Mutating a helical minibinder against a peptidase M15A domain protein

The target is the peptidase M15A C-terminal domain-containing protein from Actinomadura sp. WMMB 499: MRLEHEFVTNVLRSRDIEWRSTGNCSDREKPTCTSFSGLRWTTLEGLLRFADESGCRIVVTGGTERGHAPGPHSHYNGYKIDIAPNRCVDGEIEGYDREGVRGDGAKLYRSPQGGLYARESDHWDITYT

The starting binder has 82 residues: DQEEITKVLKEFMSEDDQKLLKKYLKAYRKIEKELAAGAKTATKTFTFKGKTYTLTLESDPSDTEDQYFNKMLAQFFKALNQ

The two are predicted to dock like this:
């Protein structure tokens, strides 16, 4: 199921999950925006479970907008969410199973629920499939 | 699957929020019948714990059943956030 932006933002708000964009916008076709249009249900579910289990403050910095790497399990196809790093988030994810290092040097962690967490320079790139 | 989504969402809700969602779902099913009967818009108003809530859906030939359901949920969560 593909979700609508307003639905996702209402769910995030009800769970005290923040989101932000460099351009202060939500247009999916603009890489400076943060959009949830076309987000898959399983991706939202994975984020909600992570937030609940960790108890951390969550700030989403990337969704389905253009400007991310292409591919079948891409941001644009609704499989990925970016969140800001912080001490709580980092500590929670770094306790997951280490799954090596991606070709660009990002450390990879796998959650018990099967989510893949990649540590990039200024965020966690999270994939739910 | 609307039932599966509802089940998962309830895991993150208080008992009172789950009861409010039940009232939204009841209103939604009545609205579905009115739209299927040819209404261009349908509104249901109900009360819960002393507050008045309104669900309004408009007929849109481009909307699937899941899109109507998602629009109902969006109004529910908007009400929770006020």
């Amino acid at each position: 199921m593909r979700l609508e932006h307003e639905f996702v933002t209402n769910v995030l708000r009800s769970r005290d999950i923040e989101w932000r964009s460099t351009g202060n916008c939500s247009d999916r076709e603009k890489p400076t925006c943060t959009s949830f249009s076309g987000l898959r249900w399983t991706t939202l579910e994975g984020l909600l479970r992570f937030a609940d289990e960790s108890g951390c403050r969550i700030v989403v910095t990337g969704g389905t907008e253009r400007g991310h790497a292409p591919g079948p399990h891409s941001h644009y196809n609704g499989y990925k969410i970016d969140i800001a790093p912080n001490r709580c988030v980092d500590g929670e994810i770094e306790g997951y199973d280490r799954e090596g290092v991606r070709g660009d040097g990002a450390k990879l962690y796998r959650s018990p629920q099967g989510g893949l967490y990649a540590r990039e320079s200024d965020h966690w790139d999270i994939t739910y499939t | 699957d609307q039932e599966e989504i509802t089940k998962v969402l309830k895991e993150f809700m208080s008992e009172d929020d789950q009861k409010l969602l039940k009232k939204y779902l009841k209103a939604y099913r009545k609205i579905e019948k009115e739209l299927a009967a040819g209404a261009k818009t349908a509104t249901k108003t109900f009360t819960f714990k002393g507050k008045t809530y309104t669900l309004t859906l408009e007929s849109d030939p481009s909307d699937t059943e899941d899109q109507y359901f998602n629009k109902m949920l969006a109004q529910f969560f908007k009400a929770l956030n006020q």

All structures and binding effects described here are predictions, and none has been measured.

The site spans two stretches of the target. Binder helix 1 lies against target M1, R15 and a helical surface made of W41, E45, L48, R49 and D52. Binder helix 3 runs from target M1 along the helix carrying F7, N10, V11, R13 and S14. Mutations are always in the binder, and each trial is compared with the parent sequence, meaning the best design at that point.

1. F12Y/L73T/F77Y is disfavored by the calculation. In the parent sequence, F12 sits against target R15, L48, R49 and D52, while L73 and F77 both touch target F7. The variant has no reliable bound pose. Each mutation adds a hydroxyl to a nonpolar contact, which may be costly to bury, but the three effects cannot be separated.

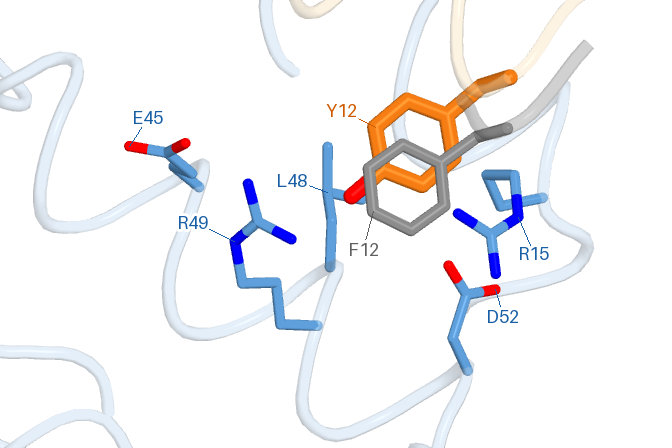
Binder F12Y, with the old side chain in gray, the new one in orange, and target R15, E45, L48, R49 and D52 in blue. Dashes in these pictures mark polar contacts in a single prediction; the description keeps to bonds found in a majority of the models.

2. N81T is predicted to be neutral, and the parent sequence stays. Binder N81 hydrogen bonds to the backbone of target N10 and S14 and rests against R13 and S14. Threonine is shorter but still polar. Its placement is uncertain, so the contacts cannot explain why the swap is tolerated.

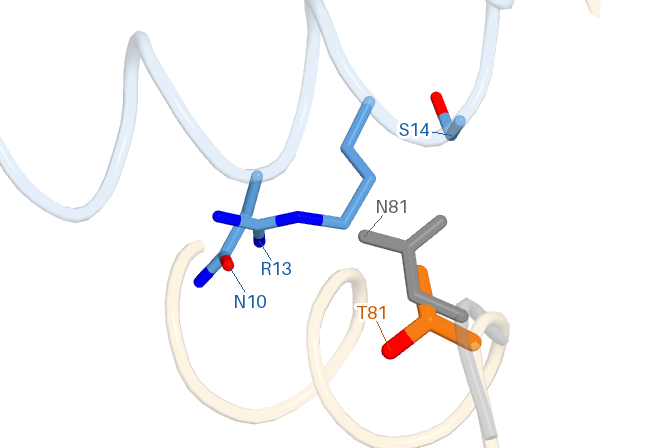
Binder N81T beside target N10, R13 and S14.

3. V8I/A74F gives a poorer predicted binder. Binder V8 lies on target W41 and E45, and A74 meets target F7 and makes a backbone hydrogen bond to N10. Both replacements add bulk, so crowding at either position is plausible, though there is no dependable pose to confirm it.

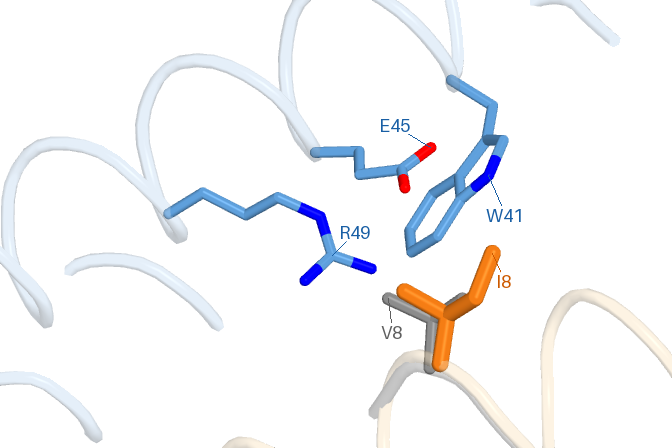
Binder V8I with target W41, E45 and R49.

4. F12E is computed to be unfavorable. The binder loses a ring that covers target L48 and lies along R15 and R49. Glutamate might seem a good partner for those arginines, but it would also put a charge beside nonpolar L48 and acidic D52. No clear pose emerges, and the likely reading is that this position needs nonpolar packing.

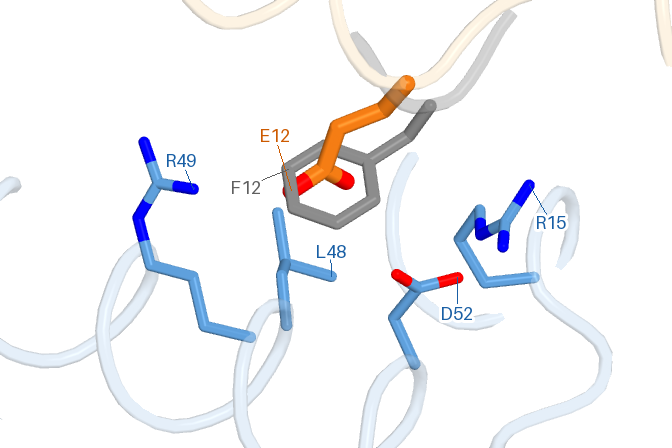
Binder F12E, overlaid on the parent pose, among target R15, L48, R49 and D52.

5. V8W/F77H/N81Q is predicted to be deleterious. Tryptophan is far larger than the valine beside target W41. Histidine is more polar than the phenylalanine covering target F7 and V11, and glutamine lengthens the side chain that reaches the target backbone. Any of these could hurt, and the new contacts are unresolved.

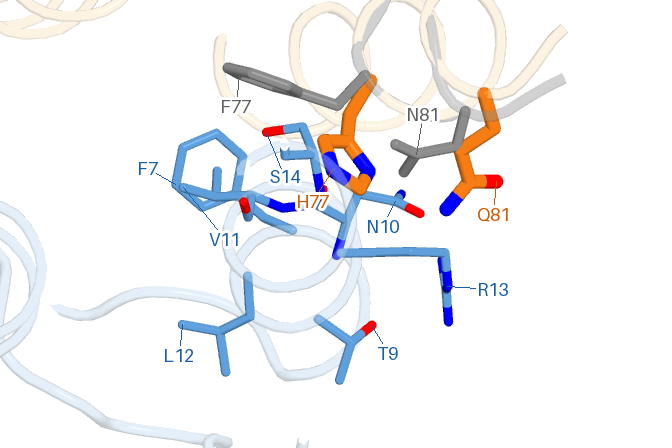
Binder F77H and N81Q, overlaid on the parent pose, with target F7, T9, N10, V11, L12, R13 and S14.

6. I5M/Y28F/K78A leaves predicted binding about the same and is not carried forward. Binder M5 keeps the isoleucine's contacts with target M1 and W41 and also reaches F7. Binder position 28, in helix 2, has no lasting contact with the target, and position 78 only grazes target N10 as either lysine or alanine. The interface changes little, which fits the outcome.

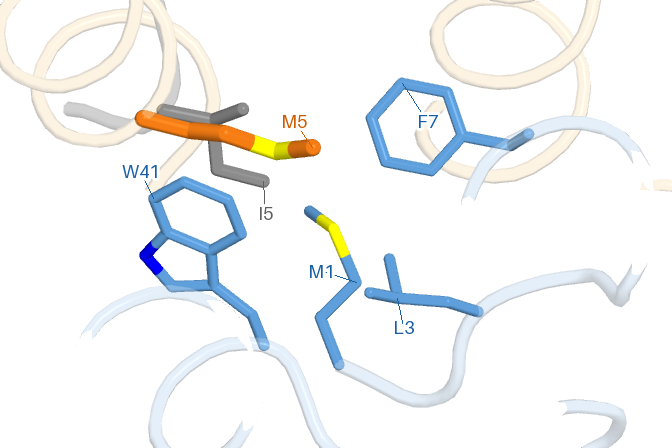
Binder I5M near target M1, L3, F7 and W41.

7. E11Y/F77R is a poorer predicted binder. Replacing binder E11 removes its salt bridge to target R49. Arginine at 77 brings a positive charge to a position facing target F7 and V11, with R13 nearby. Both changes look chemically costly, but they come together and the variant cannot be placed with confidence.

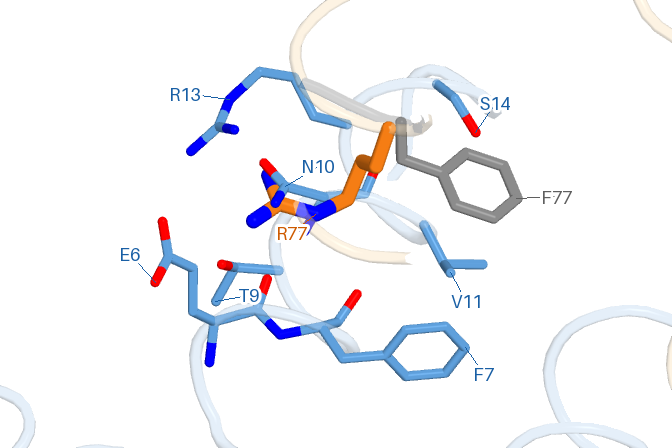
Binder F77R, overlaid on the parent pose, with target E6, F7, T9, N10, V11, R13 and S14.

8. A74L is strongly favored by the calculation and joins the parent sequence. Where alanine has only a methyl group to offer target F7, leucine spreads across E6, F7 and N10, although the backbone hydrogen bond to N10 is no longer seen. Nearby, binder K78 now rests against target E6, and binder N81 gains a hydrogen bond to target N10. Leucine probably fills space that alanine leaves empty and helps seat this end of helix 3.

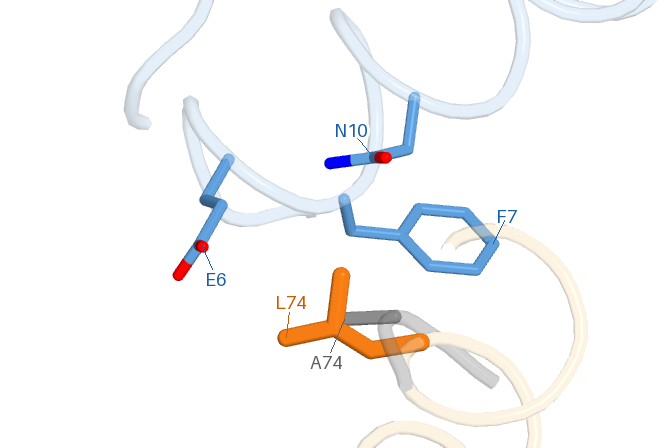
Binder A74L against target E6, F7 and N10.

9. I5W/L74F is computed to be highly unfavorable. Binder I5 fits against target M1 and W41, and L74 against E6, F7 and N10. With large, rigid rings at both positions, no reliable pose is found. Phenylalanine at 74 has now appeared in two disfavored variants, suggesting a shape mismatch, but each time another mutation could be responsible.

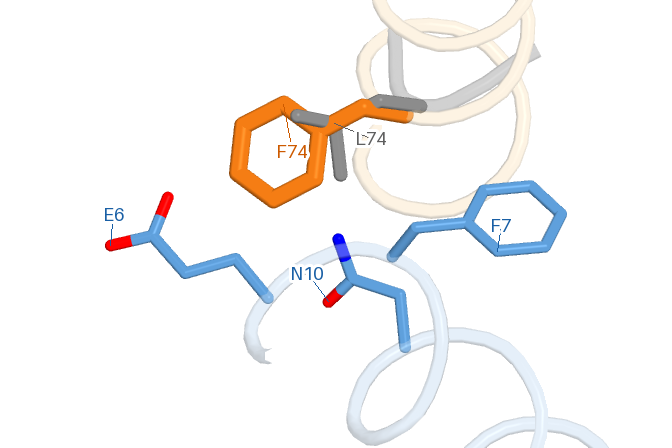
Binder L74F against target E6, F7 and N10.

10. N70H/L73Q/F77V gives a much poorer predicted binder. In the parent sequence, N70 only brushes target M1, L3 and F7, whereas L73 and F77 pack directly against F7. A polar glutamine and a short valine would both thin the nonpolar cover over that ring. This remains an inference, since the new pose is uncertain and the histidine may also contribute.

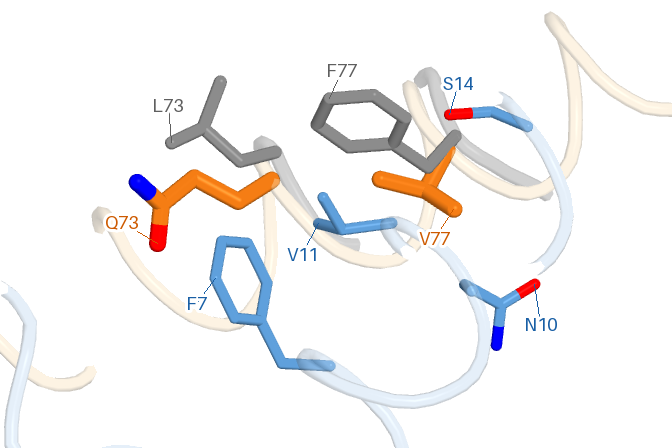
Binder F77V and L73Q, overlaid on the parent pose, with target F7, N10, V11 and S14.

11. F77H/N81E is strongly disfavored by the calculation. Binder N81 hydrogen bonds with target N10, R13 and S14, partly through backbone atoms, and a glutamate side chain cannot donate hydrogen bonds as an amide does. Histidine again makes the ring over target V11 more polar. Without a trustworthy pose or a single mutant, the loss cannot be assigned to either.

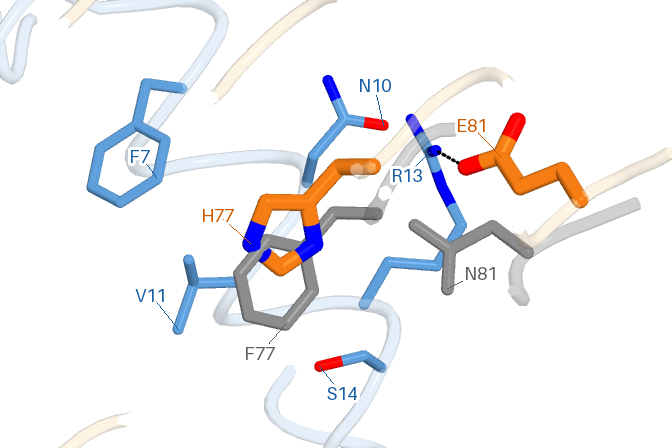
Binder F77H and N81E with target F7, N10, V11, R13 and S14.

12. I5M/K71R is predicted to be highly beneficial, and both mutations enter the parent sequence. Binder K71 has no steady partner, but R71 forms a salt bridge with target E4, perhaps helped by arginine's longer reach and broader charged group. Binder M5 touches target M1 and W41 as isoleucine does, while binder F77 loses contact with target F7. The salt bridge is a tempting explanation, especially as I5M is part of the neutral trial 6, but neither mutation is tested alone.

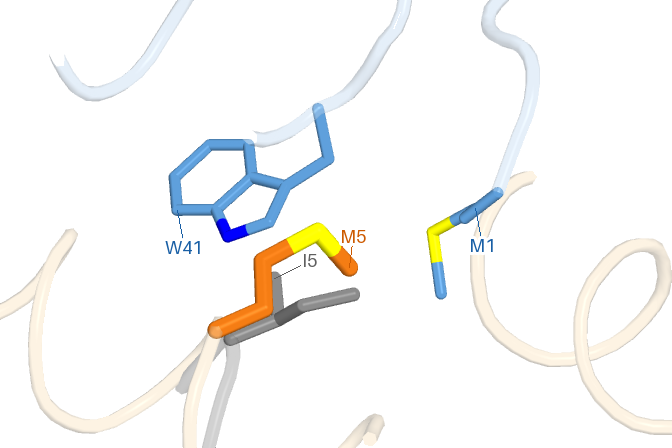
Binder I5M beside target M1 and W41.

13. T6V/F12L/E15K is a better predicted binder, and all three are carried forward. Binder L12 keeps the backbone hydrogen bond to target R15 and the packing against L48 and D52, but gives up the ring's packing against R15 and R49. Binder N70 also settles onto target F7. Binder positions 6 and 15 have no persistent target contact before or after. Leucine may simply fit better, though indirect effects of the other two mutations cannot be excluded.

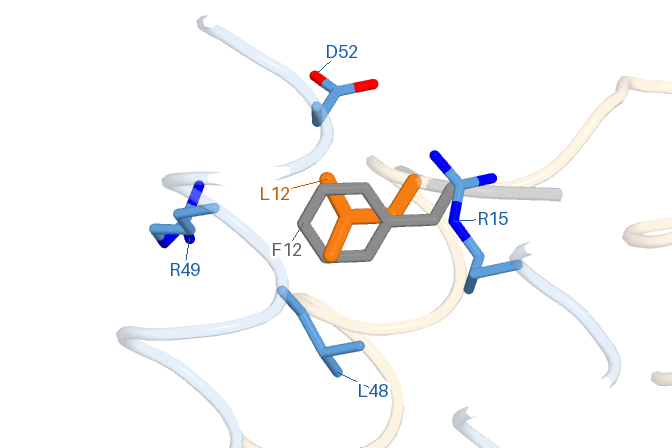
Binder F12L among target R15, L48, R49 and D52.

14. L9R is predicted to be strongly deleterious. Binder L9 lies on target W41 alongside binder M5 and V8, and the arginine variant has no well-defined pose. Putting a long, charged side chain into this nonpolar cluster probably disrupts its packing and carries a large desolvation cost.

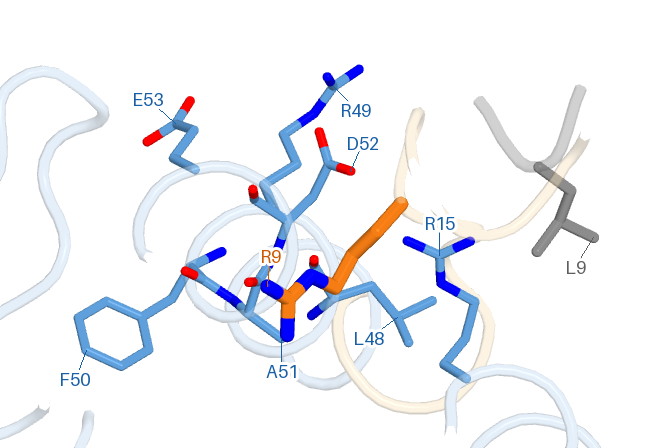
Binder L9R, overlaid on the parent pose, with target R15 and L48 through E53.

15. K78A is computed to be very unfavorable. In the parent sequence, K78 now lies along target E6 and forms a salt bridge with it. Alanine loses both interactions and only skims target N10, and binder N70 comes away from target F7. Compare trial 6, where the same mutation is part of a neutral set and the lysine has not yet engaged E6. The value of a residue appears to depend on how its neighbors position it.

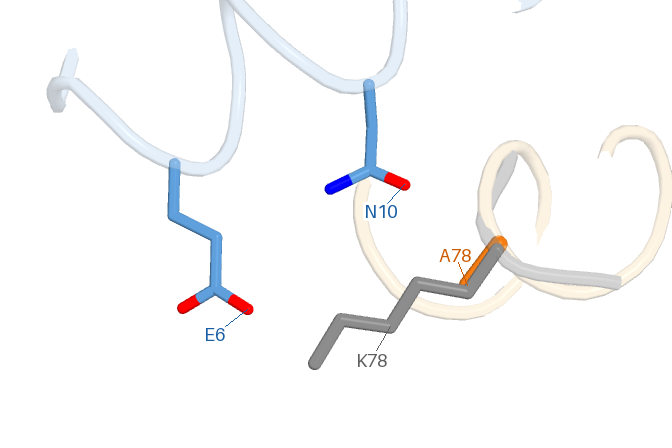
Binder K78A with target E6 and N10.

16. L12Y makes a much poorer predicted binder. Tyrosine touches target R15 and D52, but the contact with L48 and the backbone hydrogen bond to R15 are gone, as is the contact between binder N70 and target F7. Phenylalanine makes both local interactions in the starting design, so the added hydroxyl may be more of a problem than the ring.

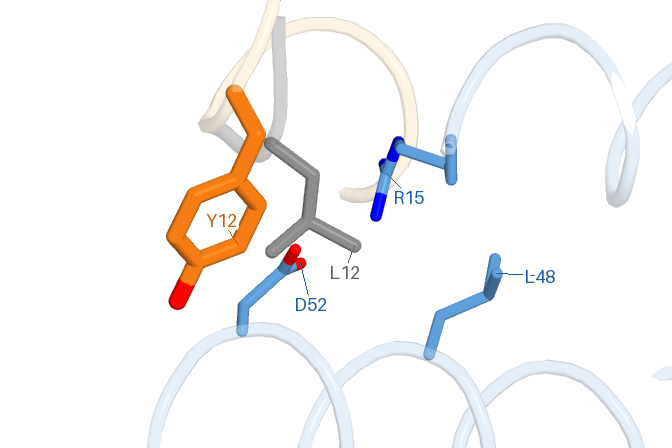
Binder L12Y with target R15, L48 and D52.

The best design overall comes from trial 13 and carries I5M/T6V/F12L/E15K/K71R/A74L. It is a far better predicted binder than the start, and its interface is modelled with confidence. Its sequence is: DQEEMVKVLKELMSKDDQKLLKKYLKAYRKIEKELAAGAKTATKTFTFKGKTYTLTLESDPSDTEDQYFNRMLLQFFKALNQ

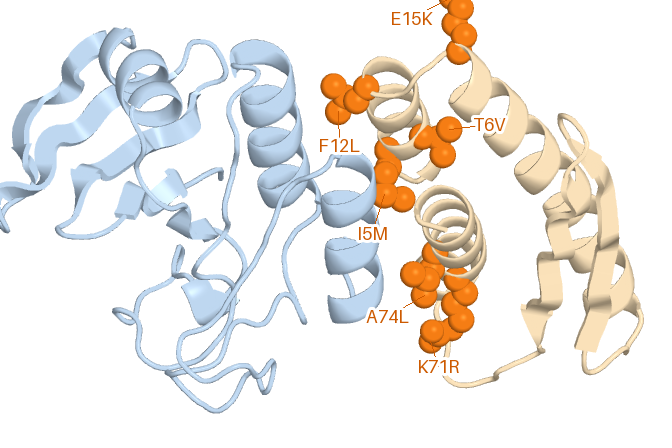
The whole final complex, with the target in pale blue, the binder in pale orange, and side chains that differ from the start as orange spheres.

On binder helix 1, the predictions favor aliphatic or similarly flexible nonpolar side chains: M5, V8 and L9 around target W41, and L12 on target L48 with its backbone bonded to R15. On helix 3, they favor L73 and L74 over target F7, F77 against target V11, and a small polar residue at 81, where asparagine bonds to target N10 and S14. Salt bridges flank this packing, from binder E11, R71 and K78 to target R49, E4 and E6, respectively. Single mutations give the clearest support to leucine at 9, 12 and 74 and lysine at 78.

The calculations argue against arginine at binder position 9, glutamate or tyrosine at 12, and trimming K78 once it reaches target E6. Every variant that replaces binder F77 or L73, or puts an aromatic ring at 5, 8 or 74, is also disfavored, although those warnings rest on combined mutations and are less certain.